Antibody variants against the transcriptional regulator ModE

The surface this antibody Fv covers on ModE, a DNA-binding transcriptional regulator from Bacillota, is mostly helical, with some strand and loop alongside. It is rich in lysines and glutamates, whose long side chains offer both charged tips to pair with and carbon stems to lean against.

Target: MKSYLPKRFDFRVRVFMEEPDFGKGVAQLLSLTREKGSLSAAYKSMGMAASKAWKILNRAEADLGVKLVERKSGGKQGGGSHLTPEGEDILNRYENFQKEVAEAVKRSFIKNFGNSGES

Starting antibody: VH: EVQLVQSGAEVKKPGASVKVSCKASGYYIDYHYHHWVRQAPGQGLEWIGLIRLFYGLTTYRRKFQGRVTMTADTSTSTVYMELSSLRSEDTAVYYCARSDNGPNSGRRFDYWGQGTLVTVSS VL: DVQVTQSPSSLSASVGDRVTITCRSSQSLLYSNGKNYLSWYLHKPGKAPQLLIYEASSRASGVPDRFSGSGSGTDFTLTISSLQPEDFATYYCQQAYITPYTFGQGTKVEIK

Here is the predicted structure of the unmutated complex.
Amino acid sequence: MKSYLPKRFDFRVRVFMEEPDFGKGVAQLLSLTREKGSLSAAYKSMGMAASKAWKILNRAEADLGVKLVERKSGGKQGGGSHLTPEGEDILNRYENFQKEVAEAVKRSFIKNFGNSGES
Amino acid sequence: EVQLVQSGAEVKKPGASVKVSCKASGYYIDYHYHHWVRQAPGQGLEWIGLIRLFYGLTTYRRKFQGRVTMTADTSTSTVYMELSSLRSEDTAVYYCARSDNGPNSGRRFDYWGQGTLVTVSS
Amino acid sequence: DVQVTQSPSSLSASVGDRVTITCRSSQSLLYSNGKNYLSWYLHKPGKAPQLLIYEASSRASGVPDRFSGSGSGTDFTLTISSLQPEDFATYYCQQAYITPYTFGQGTKVEIK
């Protein structure tokens, strides 16, 4: 049997309702919106066109049945954007799920393709 | 147990660059947010920026935009910050910090490195 | 940018004293989820900063009960109910509402 010594792996995790529309791209957009206080600052920093950003967001919101981003109320600077409570919650769940899966995948990769050891 | 260990002190001349390393243990850096914070002599703490390895994204404070680069090497569990075009006011202790895992990931800095003194002088 | 300002800049106190430090933000730190993104850190020379309080009032893991945080919106308070010898340090508030995250100027707590 041949010995294989792969150096790395890759994987993708997506979260589904009926349609598969919450993944890394939506999470990225939401994470930057939370960070910057502005949806437009978020997609500009990604080099993403406004139309694409709104398409991604609207599709995710429709599939989940909740608003993820809303206009920030009040303030001297006028409006901006922030995550809704639901948007914050699902982003955190996605990030934690992604982390836990990746840790399990790393353990499995080492077990099946790494150097064997007794322990 | 989570631990962050930084590279040693550095002395640089104005105009040079410095690259500070932050080696992590006890967790996988891929799935956490990492921040850099500095303290100049006699001054308070100043946030420089963050790196989000999972997304391949960085955010820098505006005053450092164009001079700072944050990177990581997942195979060595190490996060880096490089600051270029150094000036005397860049003399400071530089800290790396991890955000904790929770509903507010990226917002509380629960583990910090020991700090790296960077001195910029002729 | 969001600015946070601490008061006082320094204070002298004895072991056992009650210490109160205030932090005022240039804008509300209350997010849509009902949380106030204001943290408190302890910092001693030659050591890394240590997280004490996050979300205005939640104690970080391993932080003694004598540390408490309160406040909402723009006005926040850190209280040390009975100062211990290891509590002589500089304390920083920090807003984590939006980037750039910013720290207060610090409050140095010195032995009397």

Every structure and every effect on binding described here is computed, and none is measured. Antibody residues are marked VH or VL, and numbering runs sequentially along each chain. Each design is made from, and compared with, the best one so far, called the parent.

1. VL Tyr31, in CDR-L1, rests against target His82 and hydrogen-bonds to the backbone of Leu83. Does binding survive VL Y31I intact? No, it is predicted to weaken sharply. The complex cannot be modelled with confidence, so the new contacts are unknown. Isoleucine has neither a ring nor a hydroxyl, and their loss probably matters.

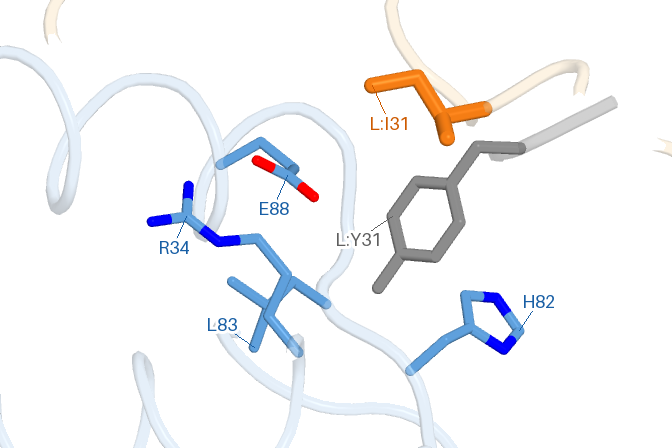
VL Y31I, with the old side chain in gray, the new one in orange, and target Arg34, His82, Leu83 and Glu88 in blue. These views use one predicted model apiece and draw its polar contacts as dashes; some don't hold up in repeat predictions, and the text doesn't count them.

2. VH Asn101, in CDR-H3, lies against target Lys99. Does the VH N101F variant retain less affinity than the parent? No, it is predicted to hold more, and it becomes the parent. The ring meets target Glu95, while its backbone hydrogen-bonds to Lys99. Nearby, VH Gly102 gains a backbone hydrogen bond to target Glu95, and VH Ser105 bonds to target Arg34 and Asn92. The larger side chain may settle the whole loop against the helix.

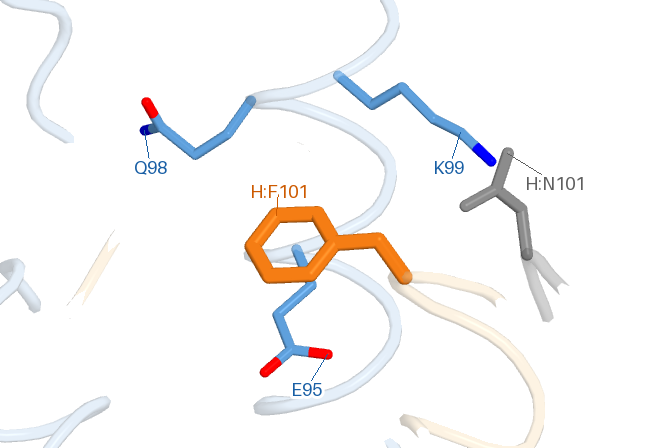
VH N101F near target Glu95, Gln98 and Lys99, with the old antibody laid onto the new pose.

3. VH Thr59, in CDR-H2, touches target Glu35 and hydrogen-bonds to it. Does VH T59R reduce binding? Yes, predicted binding falls steeply. Arginine still touches the glutamate, but loses the hydrogen bond and brings its positive charge close to target Lys36. Repulsion from that neighbour plausibly spoils what looks like a natural charge pairing.

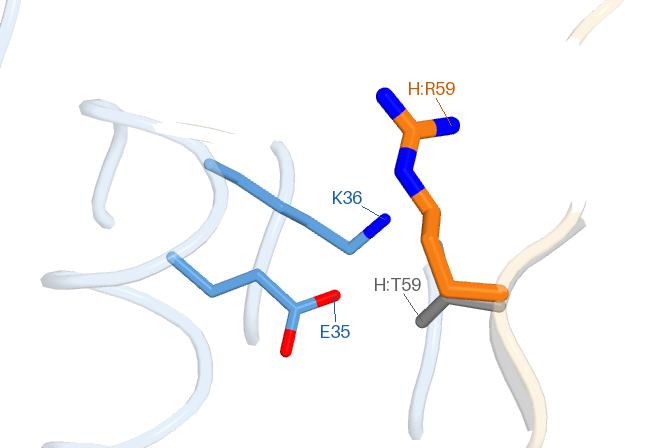
VH T59R beside target Glu35 and Lys36.

4. In the parent, VL Tyr31 contacts target His82 and Leu83 and bonds to the latter's backbone. Is binding preserved, improved, or reduced following VL Y31D? Reduced, by prediction. Aspartate gives up those contacts and sits near target Glu88, another acid. With both a hydrophobic and an acidic replacement faring poorly, the likely common cause is the missing tyrosine.

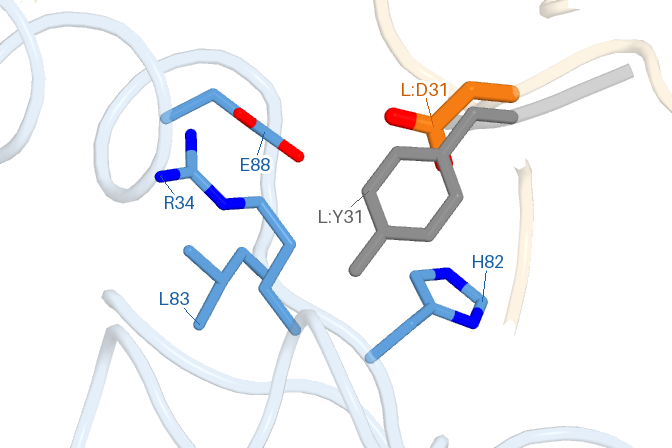
VL Y31D among target Arg34, His82, Leu83 and Glu88.

5. VH Tyr28 leans on target Glu103 and Lys106, and VH His32 grazes target Lys99. VH Arg52 hydrogen-bonds to target Ser31, touches Leu32 and forms a salt bridge with Glu35. Does binding survive VH Y28D+H32D+R52L intact? Yes, and computed binding improves, so all three edits pass into the new parent. VH Asp32 forms a salt bridge with target Lys99, while the other two new residues find no lasting partner. The bridge may help, but this comparison cannot divide the credit.

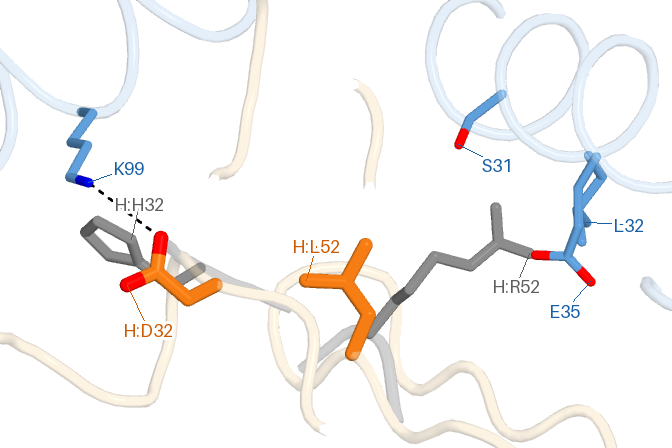
VH R52L and H32D with target Ser31, Leu32, Glu35 and Lys99.

6. VH Tyr31, in CDR-H1, sits against target Lys99 and Ala102. Does the VH Y31F variant retain less affinity than the parent? No, its predicted affinity is about the same, and the parent stays. Phenylalanine keeps both contacts, suggesting that the hydroxyl adds little here.

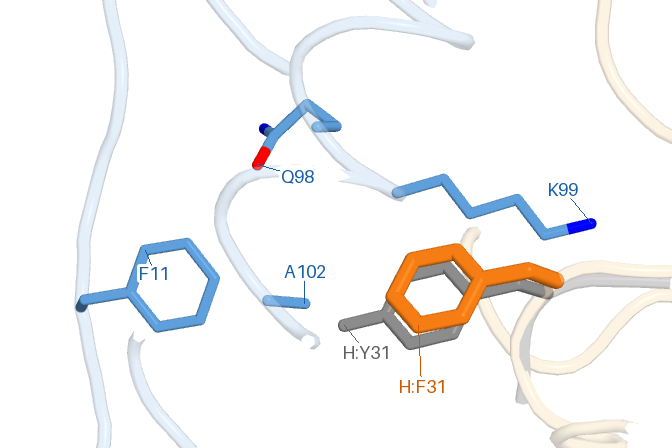
VH Y31F with target Phe11, Gln98, Lys99 and Ala102.

7. VH Phe54 contacts target Lys24 and Gln98. In CDR-L3, VL Tyr97 hydrogen-bonds to target Lys72 and His82, and VL Thr99 to the backbone of target Glu35. Does VH F54Y + VL Y97L+T99K reduce binding? Yes, the predicted loss is large. VH Tyr54 keeps the old ring's contacts, VL Leu97 has no stable hold on the target, and VL Lys99 trades the backbone bonds for a salt bridge to target Glu35. The lost hydrogen bonds are plausible culprits, though no edit is tested alone.

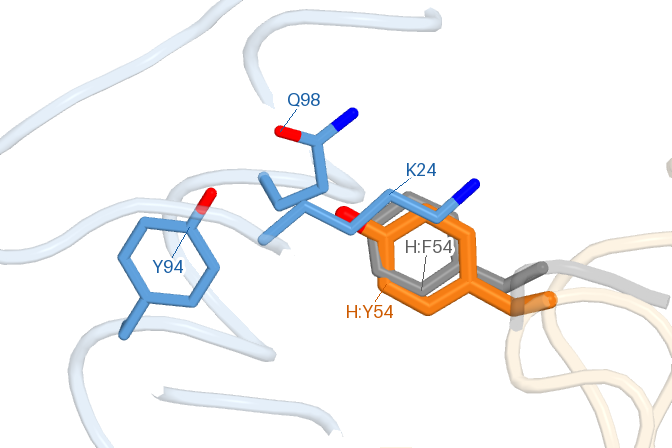
VH F54Y beside target Lys24, Tyr94 and Gln98.

8. VH Leu50 just brushes target Glu35, VH Phe101 lies on target Glu95, and VH Ser105 meets target Arg34. Is binding preserved, improved, or reduced following VH L50H+F101H+S105A? Roughly preserved in the prediction, and the edits are not kept. VH His50 hydrogen-bonds to target Glu35 and the other two positions keep their partners, but the salt bridge from VH Asp32 disappears. Gains and losses may cancel.

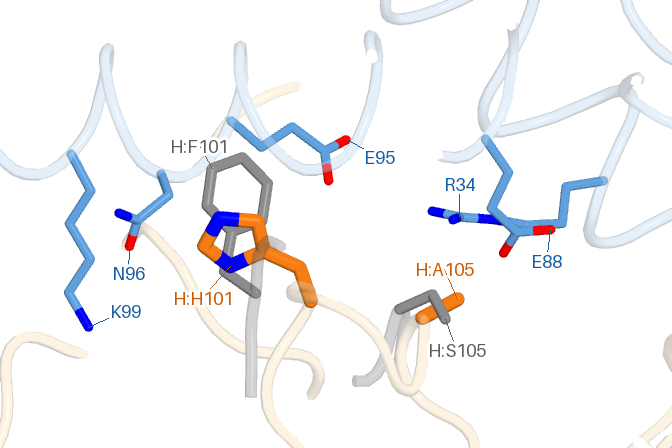
VH F101H and S105A with target Arg34, Glu88, Glu95, Asn96 and Lys99.

9. VH Arg98, in CDR-H3, sits near the similarly charged target Lys99. Does binding survive VH R98W intact? Yes, modelled binding is essentially unchanged, and the parent stands. Tryptophan makes no consistent contact, although VH Tyr31 gains a hydrogen bond to target Gln98. The neighbouring positive charges apparently cost little.

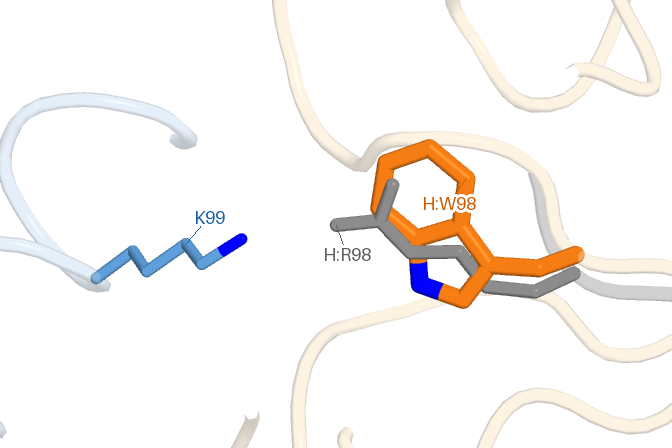
VH R98W and target Lys99.

10. VH Tyr55, in CDR-H2, nestles against target Lys24, Ala27, Gln28 and Ser31 and hydrogen-bonds to Glu95. Does the VH Y55K variant retain less affinity than the parent? Yes, it is predicted to retain far less. No reliable bound arrangement emerges, so contacts cannot explain the result. A flexible, charged lysine is presumably a poor substitute for a ring spanning two helices.

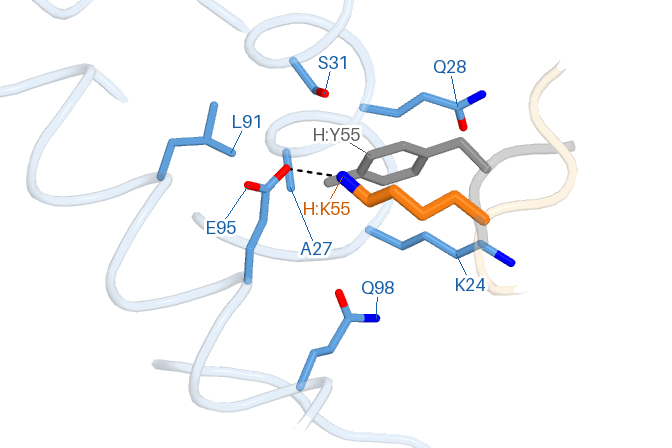
VH Y55K among target Lys24, Ala27, Gln28, Ser31 and Glu95.

11. VH Leu52, inherited from design 5, has no regular partner on the target. Does VH L52R reduce binding? No, it increases predicted binding, and this design becomes the parent. The restored arginine hydrogen-bonds to target Ser31 and now forms its salt bridge with Glu95. Its reach and charge probably suit this polar spot, which suggests that design 5 advances despite its leucine. The bridge from VH Asp32 to target Lys99 is lost, so it seems dispensable.

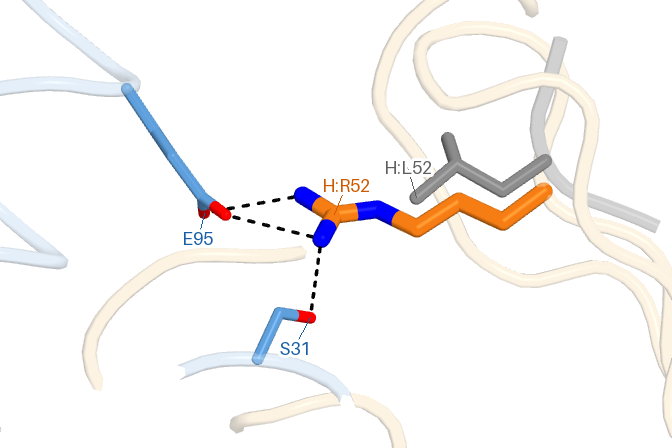
VH L52R with target Ser31 and Glu95.

12. VH Phe54, in CDR-H2, presses on target Lys24 and Gln98, and its backbone bonds to that lysine. Is binding preserved, improved, or reduced following VH F54M? Preserved, as computed, leaving the parent in place. Methionine keeps the backbone bond and lies against target Glu95 and Gln98, so a sizeable nonpolar side chain may be enough.

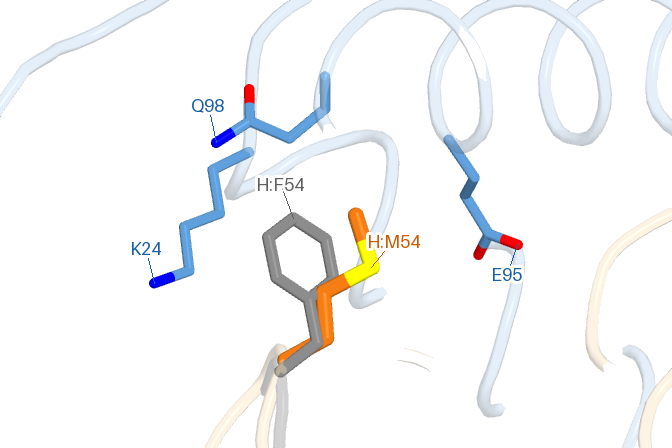
VH F54M near target Lys24, Glu95 and Gln98.

13. VH Pro103, in CDR-H3, makes only glancing contact with target Asn92. Does binding survive VH P103H intact? Yes, it is expected to stay about level, and the parent is retained. Histidine adds a hydrogen bond to that asparagine, perhaps merely replacing one with water.

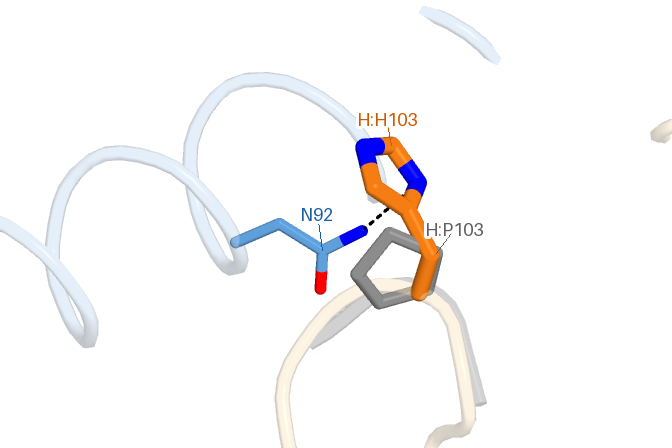
VH P103H beside target Asn92.

14. VH Leu50 skims target Glu35, VH Tyr55 links the helix carrying target Ala27 and Ser31 to Glu95, and VH Leu57 touches target Leu32. Does the VH L50Y+Y55H+L57W variant retain less affinity than the parent? Yes, far less by prediction. VH Tyr50 bonds to target Glu35, and VH Trp57 extends to target Ser45 and Met46. However, VH His55 holds only target Lys24 and Gln28, and VH Arg52 loses its bond to target Ser31. Losing VH Tyr55 is the likeliest cause given design 10, though the other edits may contribute.

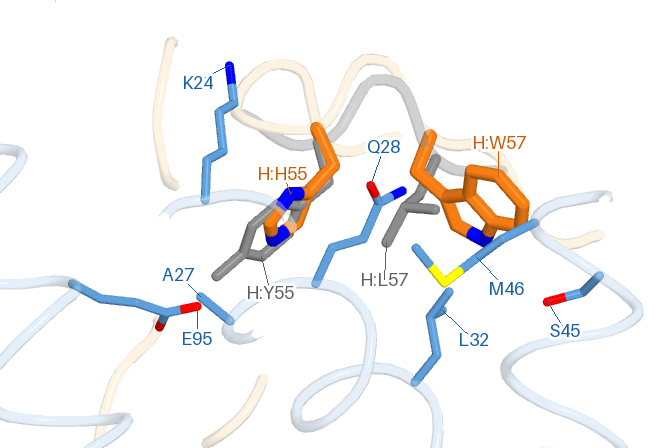
VH Y55H and L57W with target Lys24, Gln28, Leu32, Ser45, Met46 and Glu95.

The best overall is design 11, which differs from the start by VH Y28D+H32D+N101F and is predicted to bind far better.

Its sequence: VH: EVQLVQSGAEVKKPGASVKVSCKASGYDIDYDYHHWVRQAPGQGLEWIGLIRLFYGLTTYRRKFQGRVTMTADTSTSTVYMELSSLRSEDTAVYYCARSDFGPNSGRRFDYWGQGTLVTVSS VL: DVQVTQSPSSLSASVGDRVTITCRSSQSLLYSNGKNYLSWYLHKPGKAPQLLIYEASSRASGVPDRFSGSGSGTDFTLTISSLQPEDFATYYCQQAYITPYTFGQGTKVEIK

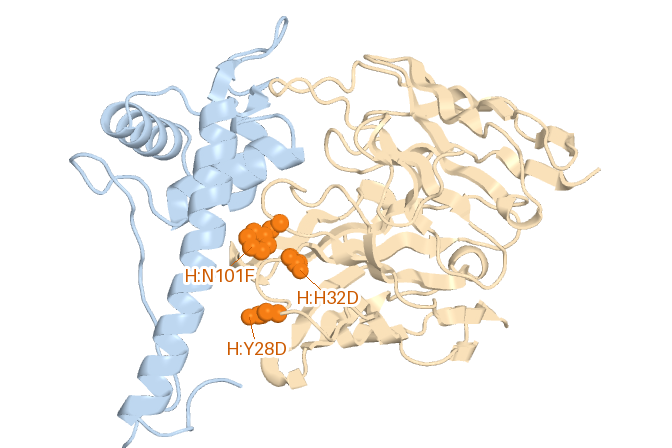
The whole final complex, with the target in pale blue, the antibody in pale orange, and side chains that differ from the start as orange spheres.

So what does this target want from a binder? The predictions favor tyrosine at VH 55, spanning the helices, and at VL 31, against target His82 and Leu83. They favor arginine at VH 52, reaching target Ser31 and Glu95, and a ring at VH 101, lying on that same glutamate. Aspartates at VH 28 and 32 appear helpful together, though their separate roles are unresolved. There is latitude at VH 31, 54, 98 and 103. The predictions disfavor replacing either key tyrosine or putting arginine at VH 59 beside target Lys36, and, less certainly, giving up the hydrogen bonds of VL Tyr97 and Thr99.